A tryptophan in a loop offers its broad indole ring to a binding site where aromatic and charged side chains lie close together. The site belongs to the target, a DUF4274 domain-containing protein from Bacillales, and the binder is a nanobody, numbered sequentially along its chain. All structures here are modelled, and every statement about binding is a prediction drawn from them, with nothing measured.

Target: MENKDISLLEELLYNTNNEKTIRRIKNIDNPIILHCFAANYNWNNGFDIPNTILENKECDLGTGLLMFHYADGYRLLESPEEVSNSPLQEWRVFMLKLQNKIMNLTFKTQNISFSPELTKIQIFKLKKRNLNISDILIKKSPGNVIDIPKI

Starting nanobody: QVQLQESGGGLVQAGGSLRLSCAASGGTISDYSMGWFRQAPGKEREFVAASGFISRYTYYADSVRGRFTISRDNAKNTVYLEMNSLKPEDTAVYYCAALDSSSINPRRWFRGGFWGQGTQVTVSS

A model of the two together, with the target as the first chain:
């Protein structure tokens, strides 16, 4: 990743103006920049920016899977009944939309690999509790592993 | 079974900051949801913050949102609670807890969680 790309990521991640950040993310055409942004995102800053990444045409399946797990997809998979009537409604809406896009394979590319880093015991417990969990949500996604700068 | 030991409590003036640590042994924190709870004198133990297994999305009680930050250091097998802008109503014994599920329902933690012994935080006016 070039220094100009790292500088762009720093500018986007440190920007406190969400509306400006959203406009800039809509215009990113590099899937690797989107992935690295998502990997460094502070999830307590809400779901408008993650949703913008998800709606970008260049968002890779691996980036979708990263966002799913970094936004606590494990909780949705393990205990979907706990999310009903949650005050975390923005989380629920985002996660269900993302889950459907992953399961329906509606991403343009599958070139960036992400591994959820779930242990075999964690996967066994998930499947014991819910036999209908799709493997695409819990296994390493196709593509190349990329180096993600810490920002 | 995982064992938890809190540290970093103490006396602090209102508006001040403290960082609590929770060192784990007998288990690896990456196998658990990790949380902080607190109990003020005469009150029930209440939820403060939680972090899931691999999650970067953390959960906070409304009373501490924006002031407290939960974090992990898996290499040190330690969980932290950074507390800023402390208020007298934050005075409590703070407990670290581990749960082998992703639930954020406090009843699940009280029933099946592993708990530290607690550390006292006192915020003076």
């Amino acid at each position: 990743m070039e220094n100009k790309d790292i500088s762009l990521l720093e500018e986007l991640l440190y920007n406190t103006n969400n509306e400006k950040t959203i406009r800039r993310i809509k215009n990113i055409d590099n899937p690797i920049i989107l992935h690295c942004f998502a990997a460094n995102y502070n999830w307590n800053n809400g779901f408008d920016i993650p949703n913008t990444i998800l709606e970008n045409k260049e968002c890779d399946l691996g980036t979708g899977l990263l966002m799913f797990h970094y936004a606590d997809g494990y909780r949705l998979l393990e205990s979907p009944e706990e999310v009903s009537n949650s005050p975390l409604q923005e989380w629920r809406v985002f996660m269900l939309k993302l889950q459907n896009k992953i399961m329906n394979l509606t991403f343009k590319t599958q070139n960036i690999s992400f591994s959820p880093e779930l242990t075999k015991i964690q996967i066994f417990k998930l499947k014991k509790r819910n036999l209908n969990i799709s493997d695409i949500l819990i296994k390493k996604s196709p593509g190349n592993v990329i180096d993600i700068p810490k920002i | 079974q995982v064992q938890l030991q809190e540290s970093g409590g103490g006396l602090v003036q209102a508006g001040g900051s403290l960082r609590l640590s929770c060192a784990a042994s007998g288990g690896t924190i990456s196998d658990y949801s990790m949380g902080w709870f607190r109990q003020a004198p005469g009150k029930e133990r209440e939820f403060v913050a939680a972090s899931g297994f691999i999650s970067r999305y953390t959960y906070y009680a409304d009373s501490v949102r924006g002031r407290f930050t939960i974090s992990r250091d898996n290499a040190k097998n330690t969980v932290y609670l950074e507390m800023n802008s402390l208020k007298p109503e934050d005075t409590a014994v703070y407990y670290c807890a581990a749960l082998d599920s992703s639930s954020i329902n406090p009843r699940r933690w009280f029933r099946g969680g592993f708990w530290g012994q607690g550390t006292q935080v006192t915020v003076s006016s």

The nanobody engages mainly through CDR2 (around positions 52–59) and CDR3 (around 100–108). Each trial edits the best design so far and is compared with it.

Trial 1 is Y57R/N105L. In CDR2, Y57 rests against target W43, F47, A71 and W91 and pairs its backbone with target Y70, while N105 in CDR3 only grazes target E82. The pair is predicted to be very damaging, and no reliable pose emerges. A charged arginine probably suits this hydrophobic pocket poorly.

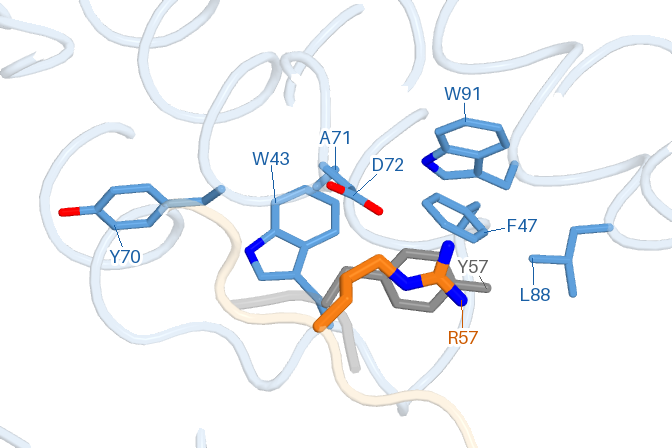
Y57R amid target W43, F47 and W91, with the old side chain gray, the new one orange and target residues blue. Dashes in these pictures mark polar contacts in a single prediction; only those that persist from model to model count as bonds in the text.

Trial 2, T58P/I104L, replaces a threonine hydrogen-bonded to target N44 and an isoleucine lying against target R75. The edits are predicted to be advantageous and are carried forward. P58 barely reaches N44, but L104 keeps the R75 contact and adds a backbone hydrogen bond to target E82, and binder D100 gains a salt bridge with target K125. CDR3 may be better seated, though either edit could be responsible.

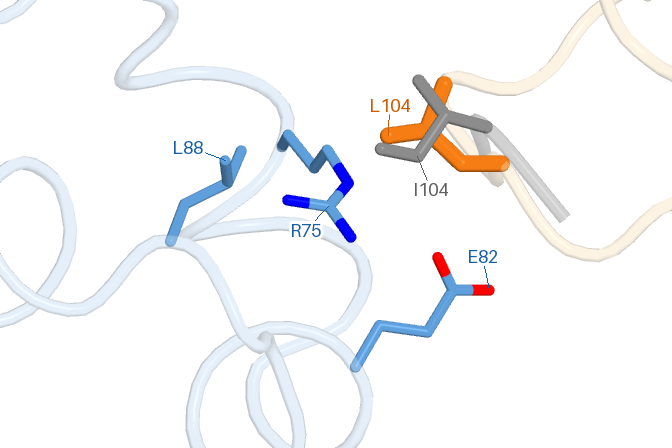
I104L beside target R75, E82 and L88.

Trial 3 combines Y59G/N105K. Y59 hydrogen-bonds to target D72 and contacts target L88, whereas N105 hardly meets the target. The prediction is that the combination is severely harmful. The model finds no dependable pose, plausibly because glycine offers neither the ring nor the hydroxyl.

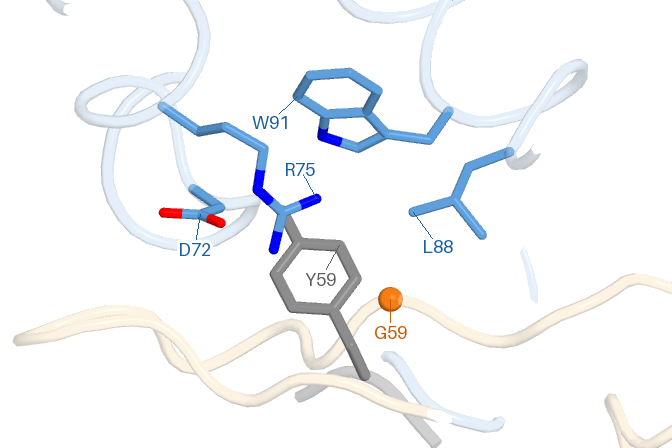
Y59G near target D72, R75, L88 and W91.

In trial 4, I54T/Y57P, the isoleucine contacts target H69, P116 and L118, and the tyrosine fills the pocket at target W43 and W91. These edits are predicted to be highly damaging, leaving the pose uncertain. Proline lacks both an aromatic ring and an amide hydrogen, so it could spoil the packing and the backbone pairing with target Y70.

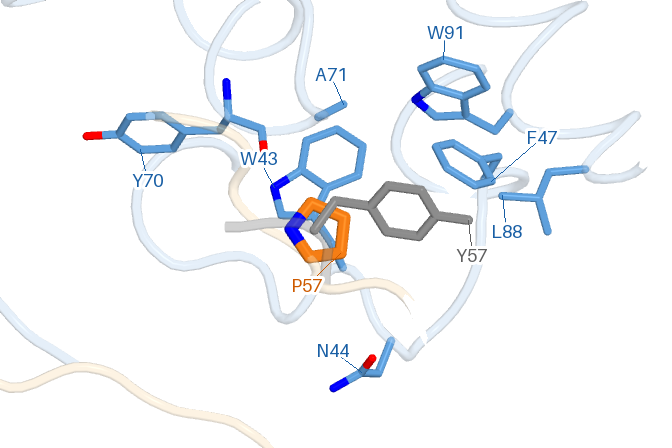
Y57P overlaid on the earlier design's pose, near target W43, Y70 and W91.

Trial 5, Y57F/S102A, removes hydroxyls from the pocket tyrosine and from a serine that lies on target Y74 and R75 and hydrogen-bonds to target E78. This is predicted to be helpful, and both edits stay. F57 retains the pocket contacts and adds target L88, while A102 keeps its packing and backbone bond to E78. Binder Y59 now reaches target W91, and binder S101 bonds to E78. Both sites seem to suit nonpolar side chains of about the original size.

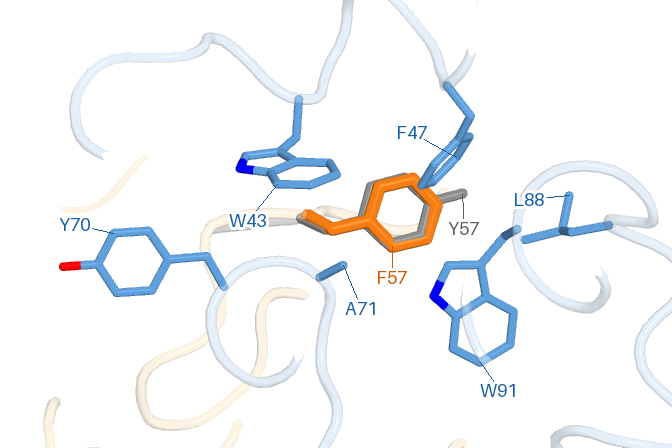
Y57F among target W43, F47, L88 and W91.

Trial 6 is F53H/Y59F. F53 touches target Y74 and Q122, and Y59 hydrogen-bonds to target D72 and R75 while lying against L88 and W91. Together the edits are predicted to be very harmful. F59 preserves the packing without the hydrogen bonds, H53 loses Q122, and binder I54 leaves target P116. The missing hydroxyl is a likely cause, although the histidine may contribute.

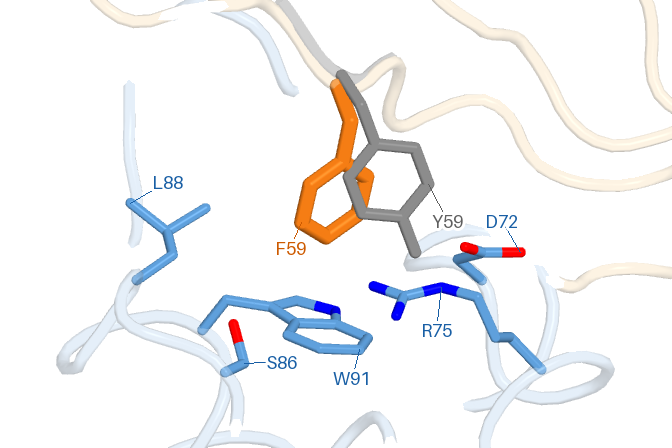
Y59F beside target D72, R75, L88 and W91.

Trial 7, R56S/L104I, changes an arginine that packs and hydrogen-bonds with target Y70, and the leucine at target R75 and E82. The result is predicted to be strongly damaging. S56 makes no lasting contact, and its CDR2 neighbours shift. Because I104 keeps the leucine's contacts, losing the arginine is the likelier explanation.

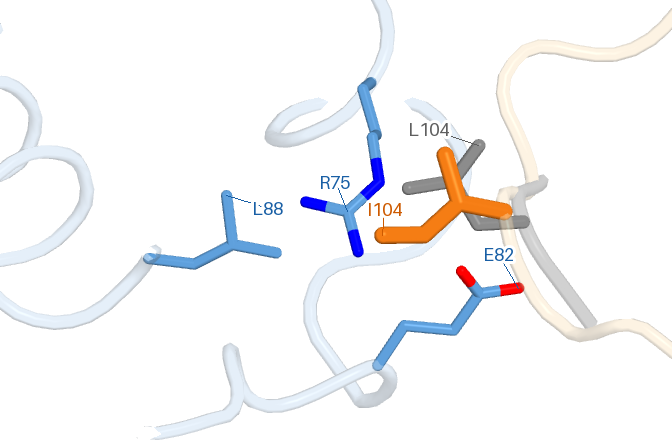
L104I near target R75, E82 and L88.

Trial 8 applies F57Y/A102L to the pocket phenylalanine and to the alanine against target Y74, R75 and E78. The edits are predicted to be markedly harmful. Y57 gives up target L88, L102 holds only R75, and the binder's D100 salt bridge and L104 contacts disappear. Since earlier designs accommodate Y57, the bulkier leucine probably displaces CDR3.

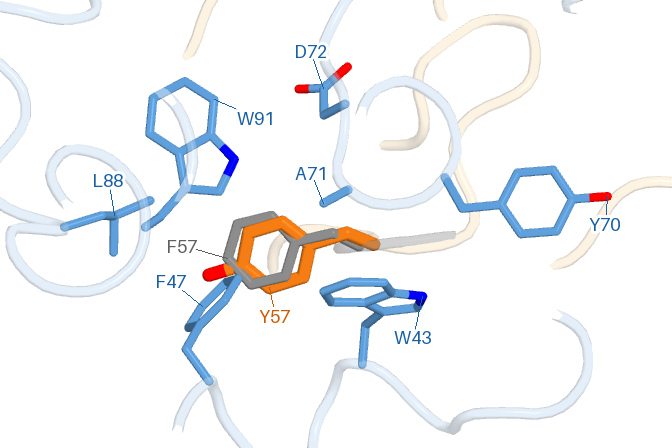
F57Y amid target W43, F47, L88 and W91.

In trial 9, F53W/R56Y, the outgoing phenylalanine touches target Y74 and Q122, and the arginine bonds to target Y70. The prediction marks the pair as very damaging. W53 keeps only Y74, binder I54 loses target P116, and Y56 retains the backbone pairing and packing but not the additional hydrogen bond to Y70. A ring may be a poor substitute for arginine's long, flexible donor.

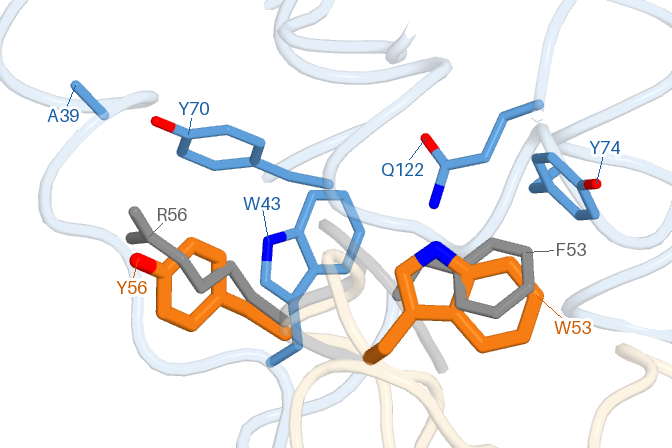
F53W and R56Y with target W43, Y70, Y74 and Q122.

Trial 10, F57L/A102M, again alters the pocket ring and the alanine on target Y74 and R75. It is predicted to be highly harmful. L57 loses target L88, M102 loses Y74, and binder Y59 and S101 release target W91 and E78, respectively. Binder R108 gains bonds to target S79 and E82, which apparently cannot offset the poorer packing.

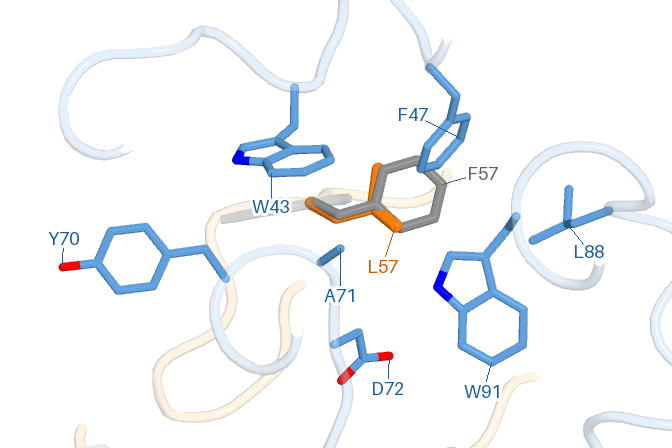
F57L among target W43, F47, L88 and W91.

Trial 11 is D31W/S101G. D31 in CDR1 only brushes target T119 and Q122, and S101 hydrogen-bonds to target E78. These changes are predicted to be severely damaging. The nanobody adopts another pose, with W31 against target R75, E82, V83 and S86–L88, and G101 scarcely touching L88. The new ring may favor a competing arrangement as the serine's bond is lost.

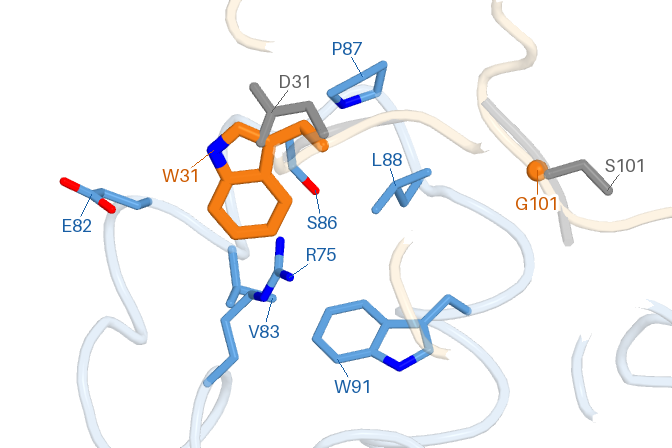
D31W and S101G, with the old binder overlaid on the new pose, near target R75, E82 and L88.

Trial 12, Y59G/D100E, removes the tyrosine spanning target D72, R75, L88 and W91 and lengthens the aspartate paired with target K125. It is predicted to be very harmful. E100 keeps the salt bridge, but G59 has no persistent contact and binder F57 loses L88. This points to the missing tyrosine as the main cost.

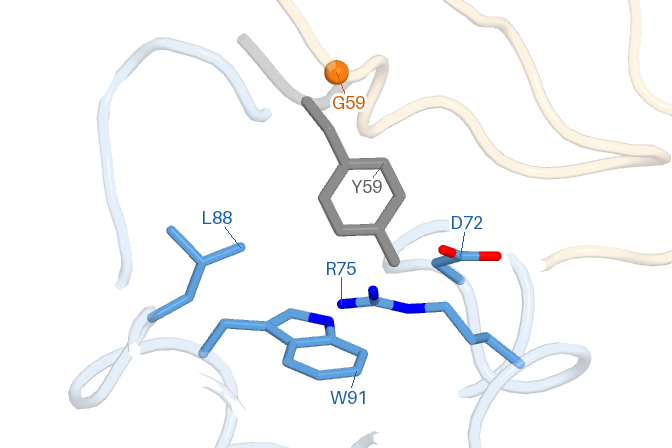
Y59G beside target D72, R75, L88 and W91.

With F57K/S101V, trial 13 replaces the ring between target W43 and W91 and the serine bonded to target E78. Both edits together are predicted to be strongly damaging. The pose changes, leaving K57 with a backbone bond to target N44 and V101 just grazing target E90. As with arginine, the pocket probably disfavors a charge.

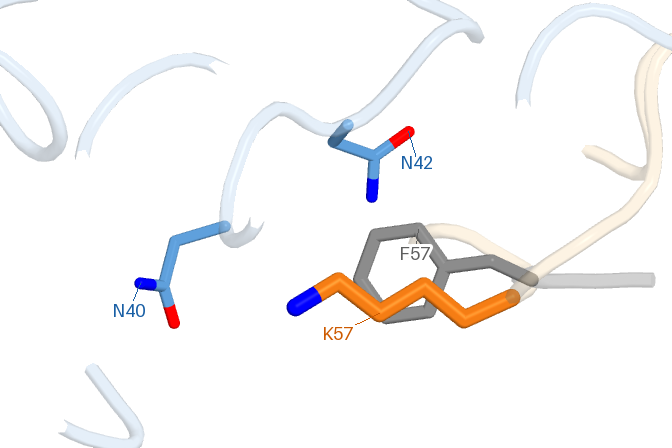
F57K, with the old binder overlaid on the new pose, near target N40 and N42.

Trial 14 is G52S/I54T. G52 has no stable target contact, and I54 leans on target H69 and P116. The pair is predicted to be advantageous and is retained. S52 hydrogen-bonds to target D72, and T54 rests against target E117. Small polar side chains plausibly suit these acidic neighbours, and the result suggests that proline was the main problem in trial 4.

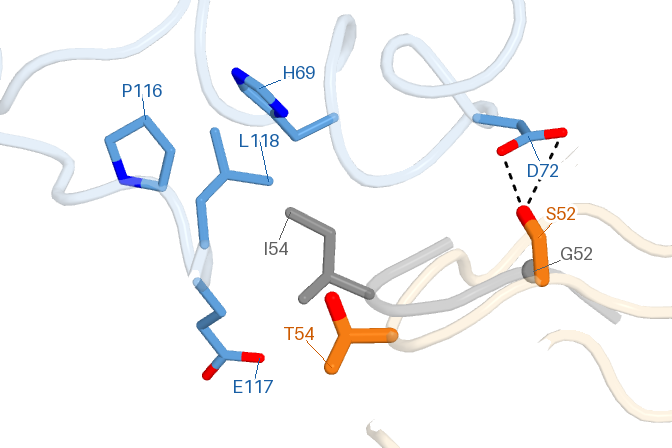
G52S and I54T with target H69, D72, P116 and E117.

Trial 15, R56P/D100E, changes the arginine that contacts target W43 and bonds to Y70, along with the aspartate bridging to target K125. The edits are predicted to be highly damaging. P56 still packs but loses the hydrogen bonds, E100 barely reaches K125, and binder F57 and Y59 lose target L88 and W91, respectively. New contacts from binder P58 and Y60 do not compensate, probably because proline disrupts the backbone pairing.

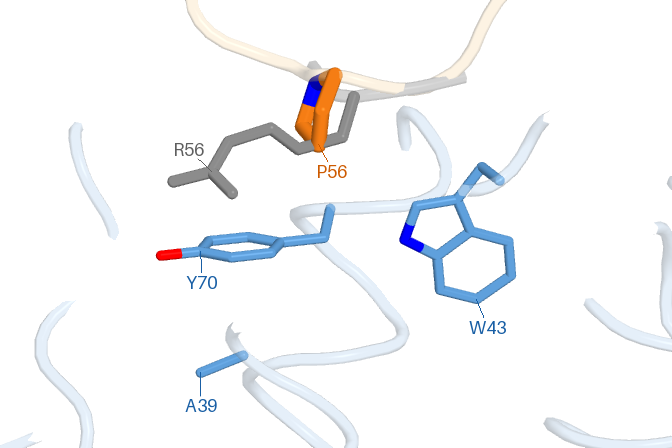
R56P near target A39, W43 and Y70.

In trial 16, R56D/A102F, the arginine again starts on target W43 and Y70, and the alanine on target Y74, R75 and E78. This combination is predicted to be severely harmful. With no trustworthy pose, contacts cannot explain it, but a short acid at 56 and crowding at 102 are both plausible faults.

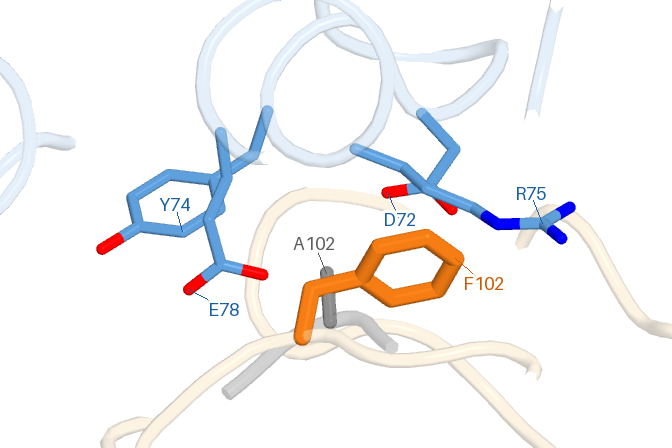
A102F overlaid on the earlier design's pose, beside target Y74, R75 and E78.

Trial 17, F57H/A102M, edits the ring against target W43, F47 and W91 and the alanine beside target Y74. The pair is predicted to be very damaging, and the pose is unresolved. Histidine may be too polar for the pocket, and methionine too long for its site.

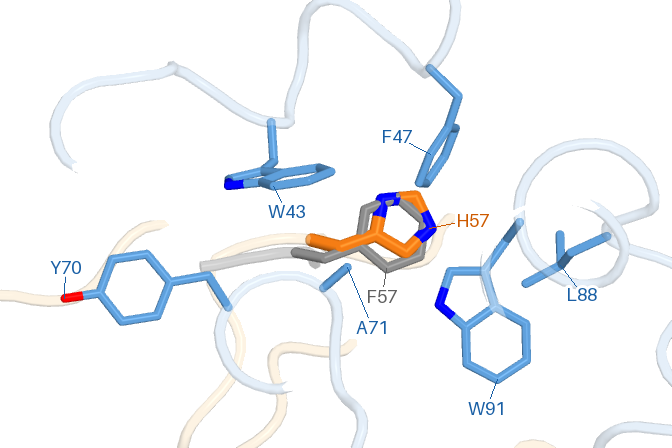
F57H amid target W43, F47, L88 and W91.

The best design overall comes from trial 14 and carries G52S/I54T/Y57F/T58P/S102A/I104L. It has a confidently modelled interface and is predicted to bind far better than the start, although binder R108 sits near the like charge of target R129.

Final nanobody: QVQLQESGGGLVQAGGSLRLSCAASGGTISDYSMGWFRQAPGKEREFVAASSFTSRFPYYADSVRGRFTISRDNAKNTVYLEMNSLKPEDTAVYYCAALDSASLNPRRWFRGGFWGQGTQVTVSS

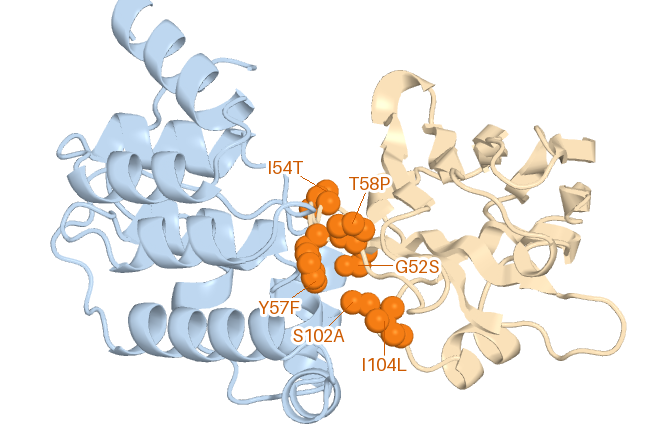
The final complex, with the target pale blue, the binder pale orange and side chains that differ from the start as orange spheres.

Because the edits come in pairs, individual preferences remain inferences. In CDR2, the predictions favor phenylalanine at 57 in the target pocket of W43, F47, A71, L88 and W91, flanked by R56 bonding to target Y70 and by Y59, whose hydroxyl reaches target D72. They also favor keeping F53 on target Y74, with small polar residues at 52 and 54 and proline accommodated at 58. In CDR3, they favor D100 opposite target K125, S101 bonding to target E78, a small residue such as alanine at 102, and leucine at 104 against target R75. They disfavor charged or polar replacements for the ring at 57, proline at 56 or 57, loss of R56 or the Y59 hydroxyl, and bulk at 102.